# Designing a minibinder for stage III sporulation protein AA

The target is stage III sporulation protein AA from Sulfobacillus, or possibly one domain of it. Its site combines a helix and adjoining loop with strands and loops near the C-terminus.

Target sequence: MEPWDFLPRRWKEKVQQLGPKHLANVEEVRFRLDRPVLCYGPNWSKALGDPEHDVLRQQDLDELVSILADHSLYARVEELRHAYLTLPGGHRVGIAGRAVWRDGVLSTMTDITGLNFRRAQDVYGAAQKVLNLFDTTQPIPSLLIAAPPRCGKTTLLRDLARHLSDGGERVAVVDERSELAGFYRGHYGFWLGMHTDVLDAWPKAEGIMAAIRTLGPDWVVVDEIGGPEDLQAVARALQAGVGVLASIHAGSYQQLEAIADPDLKGIRVSALFPAVAVISRRFGPGTVEELWQGHQQVWRLAS

Starting minibinder, 72 residues: MKLFRKPTPEQREAAREILEEIPDMTAEELLRLIYEHFVGQMMDPVSVDLDDPESRRRYFRLARRFLRELLR

Here is the predicted structure of the unmutated complex.
Amino acid sequence: MEPWDFLPRRWKEKVQQLGPKHLANVEEVRFRLDRPVLCYGPNWSKALGDPEHDVLRQQDLDELVSILADHSLYARVEELRHAYLTLPGGHRVGIAGRAVWRDGVLSTMTDITGLNFRRAQDVYGAAQKVLNLFDTTQPIPSLLIAAPPRCGKTTLLRDLARHLSDGGERVAVVDERSELAGFYRGHYGFWLGMHTDVLDAWPKAEGIMAAIRTLGPDWVVVDEIGGPEDLQAVARALQAGVGVLASIHAGSYQQLEAIADPDLKGIRVSALFPAVAVISRRFGPGTVEELWQGHQQVWRLAS
Amino acid sequence: MKLFRKPTPEQREAAREILEEIPDMTAEELLRLIYEHFVGQMMDPVSVDLDDPESRRRYFRLARRFLRELLR
């Protein structure tokens, strides 16, 4: 099921008219009031229709919002705080609009001016190039995936979690934003392996600690480390002998080493993990640029 | 030159095809093909500077040797 399956027929048809090469690689369909509707892929964008004459009208946007209200709009307070909604199949809709604040929390949005239908892709084997860089006679170490946004960190983490689970490891996935497992109304959109438990919509720090205390995992998998509480929980997991797969926003190992967290008393994030993989979009999402083990670069893609 | 794994039949066929096409490739095209087919079949881990013409020539020499070794 694709994000455009939730669009009115006229927009779905325009997306499908992109041709099979572009359609296979669509990453986003972006609706902006009084602007052309745009599709984005890895290195391209295309307007749906004539960009000088075919612009999104208020009634088109209202129709889209009504469809989303039937599928997702009140799924969770946490989704609203992050200005997105979840669709079946793990897909997301980013929302641009005016926030309504009530009792100290985000209640809903009004005056919506934009919707971003983001395609979630599950790519079996996305981790294979990273896995190929490790010694196959040994278990992989705890691993930090460093990348800028939209480089395929989530797709890579999902396939790594699946790889570990398929190998018989007990895996706990802390899926704060429902991206790794694709949770929607009691169902997960992605297979993560028979030995995997998912803690959906848990804050990362609380979810990591809950998993360690109650699920007996061999591995904890988390999405993007965002702050000191997340990092402290990761450190506790590692100290308890639990493997950790995590990601962080950094475009190089050098950038990663420049990240300072005052709550960790100057301990660098790179010092917590025995291995760091840096990824990019150079040859597509999930391109492995660097592998570091023991603070030594053991592989890099030539540049 | 050090290899970590026995090449698959698919990797051997890719090596033959790449060797045949190398005279018409840029260094970036070769790098992309090496990445696509042979990650984990490491040439020497020392990186290559693709912005330096002499480094590019060395890269082509090392790549030819690596690919031929896969076919041995």

All structures and outcomes here are computed predictions, untested by experiment. Each step mutates the parent sequence, meaning the best design so far, and is compared with it.

## Step 1

What does Arg5→Ile + Tyr35→Lys + Val48→Ala do to the binder?

It is predicted to destabilize the complex and is discarded. In the parent, loop residue Arg5 hydrogen-bonds to the backbone of target Asn132 and Phe134. Tyr35, on helix 2, nestles among target Lys129, Phe283, Thr287 and Leu301 and hydrogen-bonds to the Val288 backbone, while loop residue Val48 only grazes the target. The variant cannot be placed reliably. Losing those hydrogen bonds and the aromatic ring plausibly matters, but no mutation is isolated.

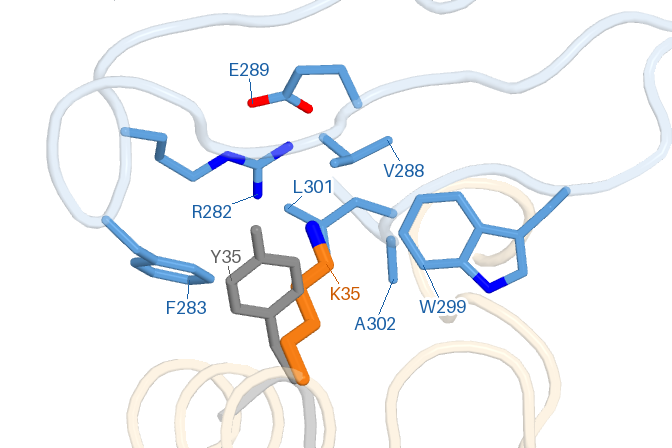
Tyr35→Lys overlaid on the parent pose near target Phe283, Val288 and Leu301, with the old side chain gray, the new one orange and target residues blue. Only one of the repeated predictions is pictured each time, with dashes for its possible hydrogen bonds; the discussion ignores those that don't recur across predictions.

## Step 2

How does Glu36→Arg, on helix 2, fare?

It ranks worse, so the parent stays. Glu36 lightly touches target Lys129, and the variant has no dependable pose. Repulsion between arginine and that lysine is a reasonable guess.

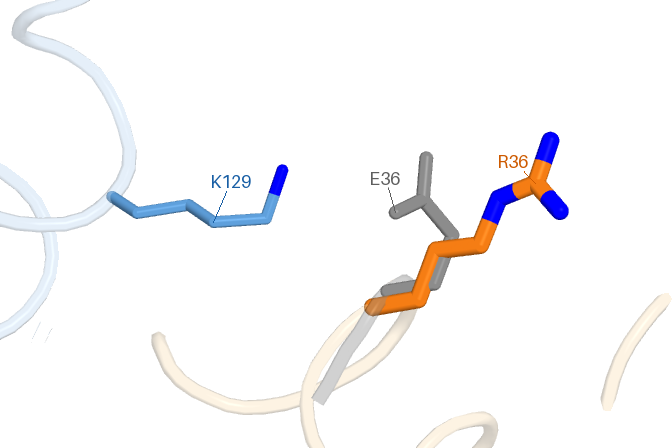
Glu36→Arg overlaid on the parent pose beside target Lys129.

## Step 3

What follows from Arg32→Ala + Gly40→Asn + Leu50→Tyr?

Predicted binding is weaker, and the set is dropped. Arg32, on helix 2, rests against target Phe283, which alanine may be too short to reach. In the loop, Gly40 skims target Asn132 and Leu133, and Leu50 has no consistent partner. The variant's placement is uncertain, and blame cannot be divided.

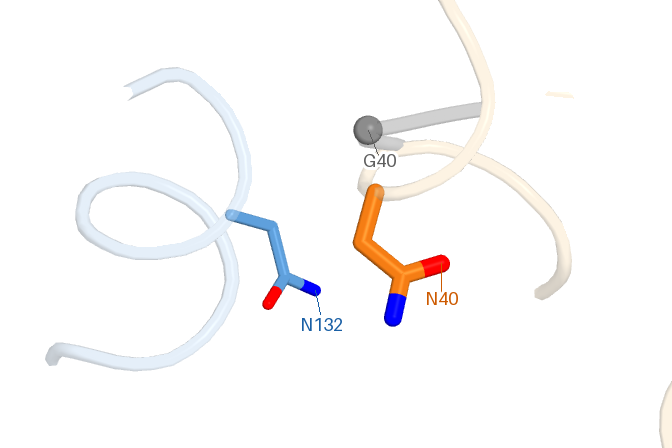
Gly40→Asn overlaid on the parent pose beside target Asn132.

## Step 4

What is the effect of the loop mutation Ser47→Asp?

It is predicted to be beneficial and joins the parent sequence. Both residues only brush target Arg300, so their contacts do not explain the gain, although attraction between opposite charges could contribute.

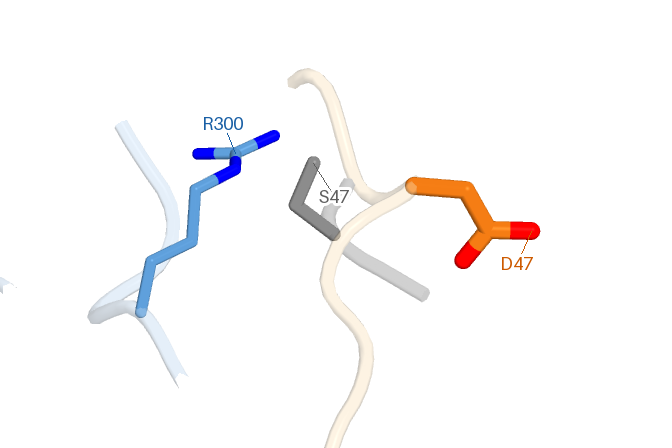
Ser47→Asp beside target Arg300.

## Step 5

How does the neighbouring Val48→Leu compare?

It is predicted to be neutral and is not kept. Val48 lies against target Ala302 and hydrogen-bonds through its backbone to Arg300. Leucine makes only glancing contact with target Arg300 and Ser303, a loss the ranking does not reflect.

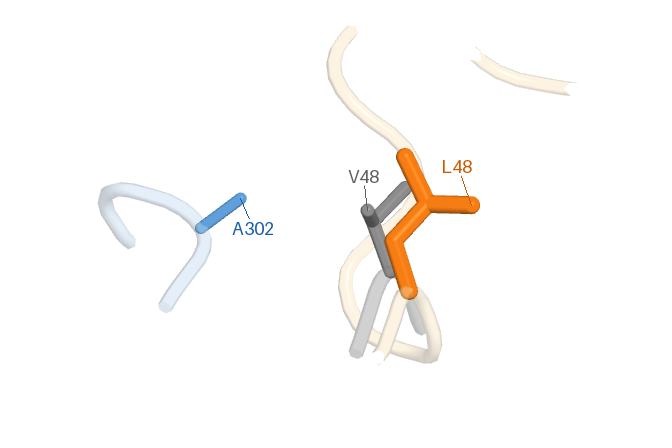
Val48→Leu beside target Ala302.

## Step 6

What happens with Phe4→Arg + Val46→Leu + Val48→Leu, all in loops?

The trio is predicted to boost binding and is carried forward. Phe4 has no steady partner, whereas Arg4 grazes target residues 132–134. Leu46 keeps valine's backbone hydrogen bond to target Arg300 and adds packing against Gln297 and Trp299. Leu48 also keeps its backbone bond to Arg300 but gives up Ala302. Elsewhere, binder Val39 gains contact with target Trp299, and binder Leu50 with target Ala302.

The longer hydrophobic reach of Leu46 is a plausible contributor, but only Val48→Leu has been tried alone.

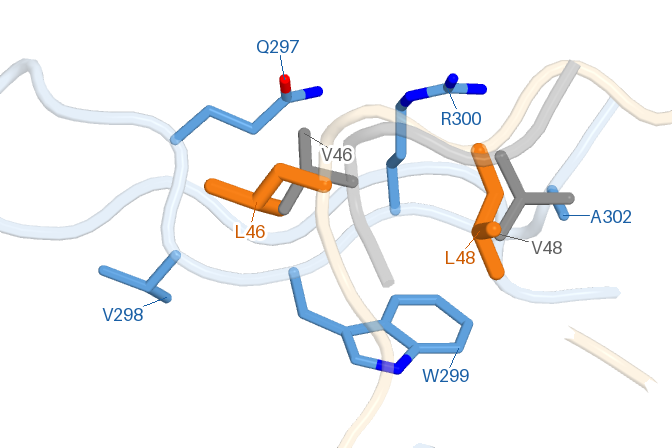
Val46→Leu + Val48→Leu alongside target Gln297, Trp299, Arg300 and Ala302.

## Step 7

Where does Arg32→Lys + Asp44→Trp rank?

It ranks better and becomes the parent sequence. Lys32 leans on target Phe283 as arginine does, and neither residue at loop position 44 steadily contacts the target. Binder Arg4 gains a hydrogen bond to the target's Asn132 backbone, while Glu36 loses a salt bridge to target Lys129 and Val39 loses contact with target Trp299. These mixed changes offer no clear explanation.

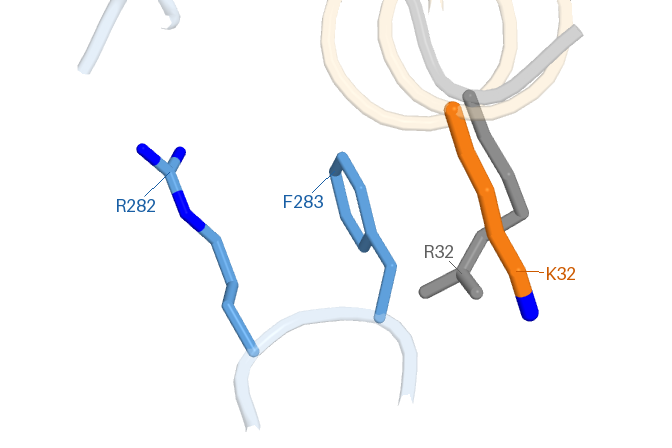
Arg32→Lys near target Arg282 and Phe283.

## Step 8

What comes of Glu28→Asp + Glu36→Met + Met43→Asn?

Predicted binding is much weaker, so the parent stands. There, Glu28 and Glu36 on helix 2 skim target Phe283 and Lys129 respectively, and loop residue Met43 lies on target Trp299. The variant docks differently: Met36 meets target Leu68, Ala69, Ser72, Leu80 and Ile95, Asp28 brushes target Val77, and Asn43 grazes target Thr108 and Thr110. Removing one hydrophobic side chain and adding another may favor this other surface.

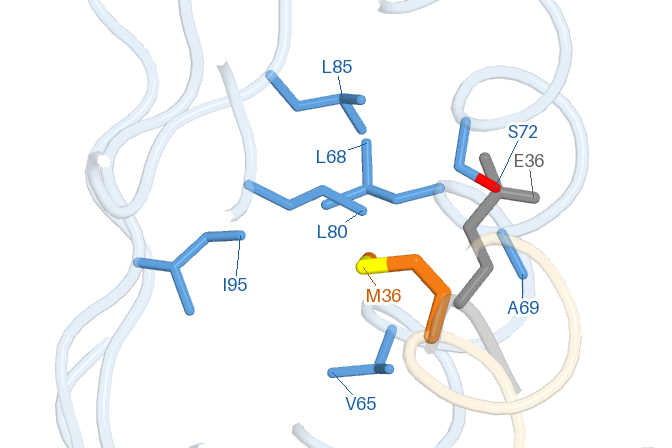
Glu36→Met near target Leu68, Leu80 and Ile95, with the parent overlaid on the variant's pose.

## Step 9

How does the complex respond to Val39→Tyr, in the loop after helix 2?

The mutation is predicted to destabilize it greatly and is rejected. Val39 sits against target Lys129 and Leu133, with a backbone hydrogen bond to Asn132. Tyrosine keeps that packing and reaches target Val288 and Trp299, but the bond disappears. Binder Tyr35 also loses Trp299, though Glu28 gains target Phe283. The bulky ring probably wins its extra contacts by disturbing more useful ones.

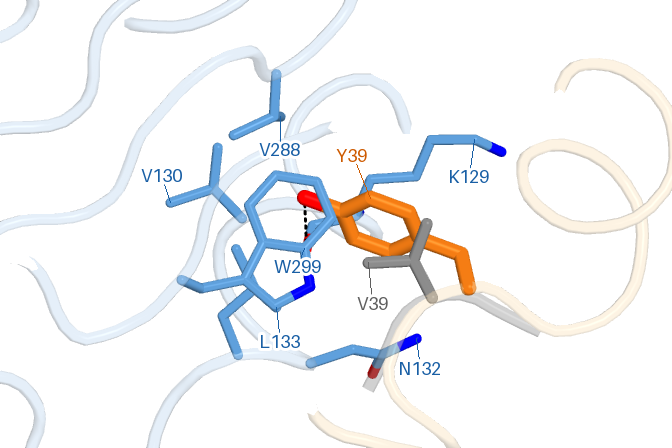
Val39→Tyr among target Lys129, Asn132, Leu133, Val288 and Trp299.

## Step 10

What does the loop mutation Leu50→Gln change?

It ranks far worse, and leucine stays. In this parent, Leu50 rests on target Ala302 and Ser303 and shares a backbone-to-backbone hydrogen bond with Ser303. Glutamine merely brushes Ser303, and binder Leu46 loses its packing and hydrogen bond too. This suggests that a nonpolar residue at 50 holds the whole stretch against the target.

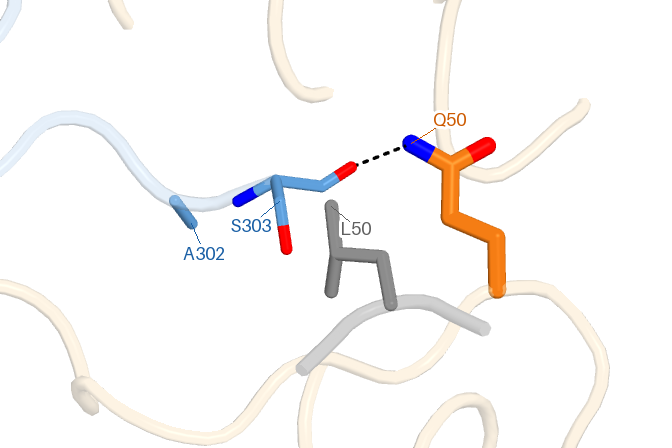
Leu50→Gln beside target Ala302 and Ser303.

## Step 11

What is predicted for Lys32→Met + Asp49→Gln?

The pair is predicted to be strongly deleterious and is discarded. In the parent, Lys32 contacts target Phe283 and loop residue Asp49 grazes target Ser303; the variant has no reliable pose. Methionine should suit an aromatic neighbour, so the contacts leave this unexplained. Either lost charge could matter.

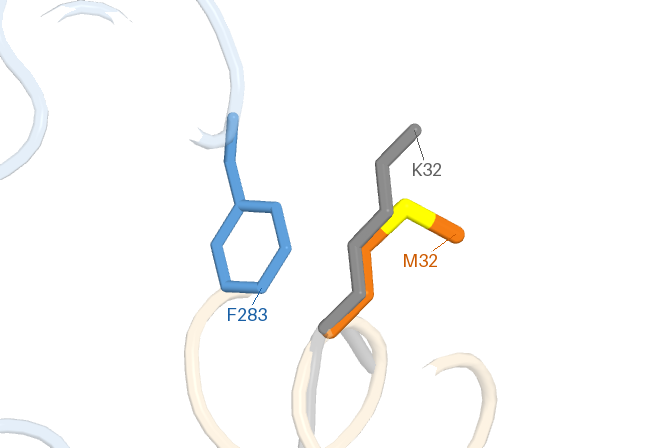
Lys32→Met beside target Phe283.

## Step 12

How does Tyr35→Arg perform on helix 2?

It is predicted to diminish binding sharply, so tyrosine remains. Tyr35 retains its original contacts in this parent and also touches target Trp299, while the variant cannot be placed with confidence. Arginine can donate hydrogen bonds but, like lysine in step 1, probably replaces a ring poorly among largely nonpolar neighbours and near positive Lys129.

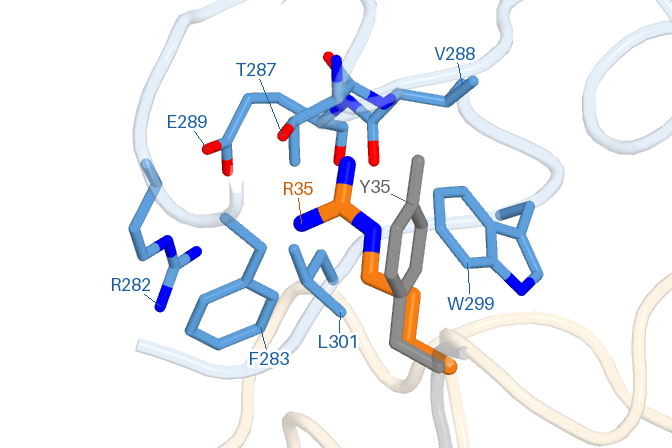
Tyr35→Arg overlaid on the parent pose near target Phe283, Val288, Trp299 and Leu301.

## Step 13

What results from Leu31→Gln + Val39→Pro + Leu46→Ala?

The combination ranks far worse and is dropped; no trustworthy pose emerges. Leu31, on helix 2, normally fits against target Phe283, Leu301 and Ala302, a nonpolar patch ill suited to glutamine. Proline restricts the backbone that bonds to target Asn132, and alanine shortens the side chain that meets target Gln297 and Trp299. Any of these could be responsible.

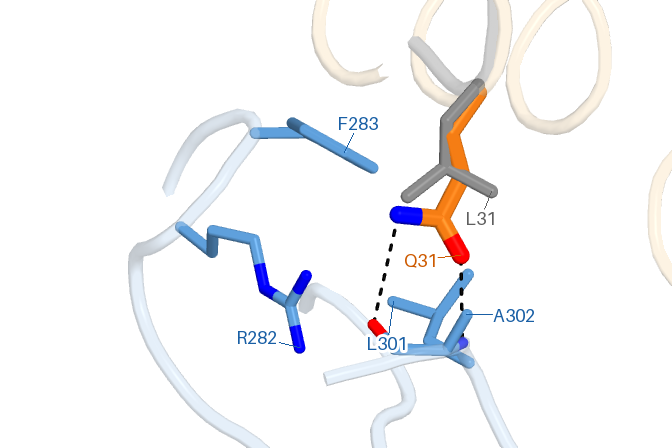
Leu31→Gln near target Phe283, Leu301 and Ala302.

## Step 14

What does Leu46→Glu do in the loop?

Predicted binding is weaker, and the parent is retained. Glutamate preserves the backbone hydrogen bond to target Arg300 but loses the packing against Gln297 and Trp299, suggesting that leucine's hydrophobic side chain makes its own contribution.

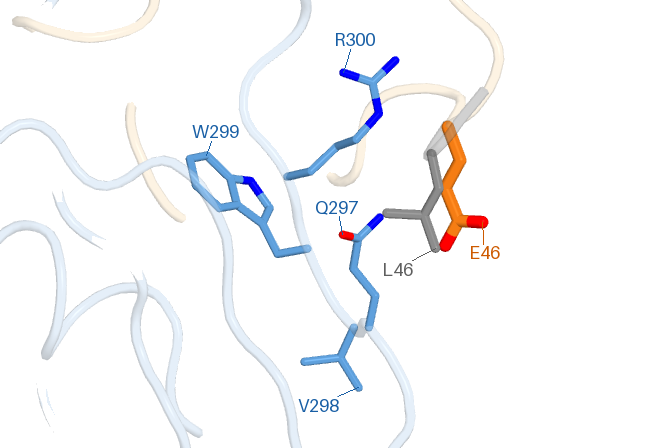
Leu46→Glu alongside target Gln297, Trp299 and Arg300.

## What this target wants

The best design comes from step 7 and carries Phe4→Arg + Arg32→Lys + Asp44→Trp + Val46→Leu + Ser47→Asp + Val48→Leu. It ranks far better than the start, with a confidently predicted interface.

Final sequence: MKLRRKPTPEQREAAREILEEIPDMTAEELLKLIYEHFVGQMMWPLDLDLDDPESRRRYFRLARRFLRELLR

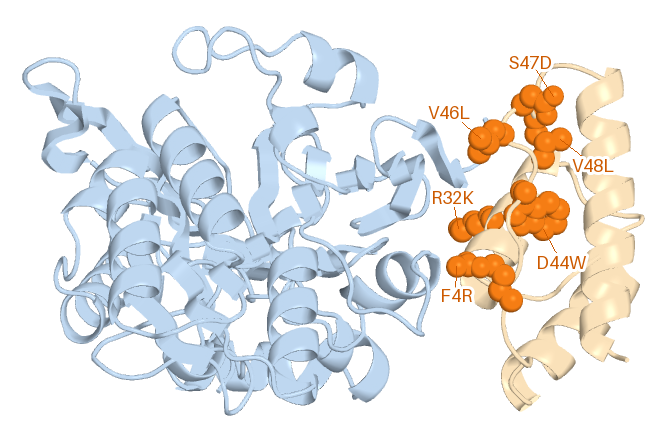
The final complex, with the target pale blue, the binder pale orange and side chains that differ from the start as orange spheres.

On helix 2, the predictions favor aromatic Tyr35, which combines packing with a hydrogen bond to the target backbone. Nonpolar Leu31 and a long side chain at 32, lysine in the best design, join it around target Phe283.

In the following loop, they favor compact Val39 and hydrophobic Leu46 and Leu50, with Met43 also covering target Trp299. Backbone hydrogen bonds from 46, 48 and 50 fasten this stretch to the target's C-terminal segment, and aspartate is preferred to serine at 47. Binder Arg4 and Arg5 supply hydrogen bonds to the target backbone around Asn132, though neither is tested alone.

The predictions argue against positive charge at 35 or 36, a bulky ring at 39, and polar replacements for the leucines at 46 and 50.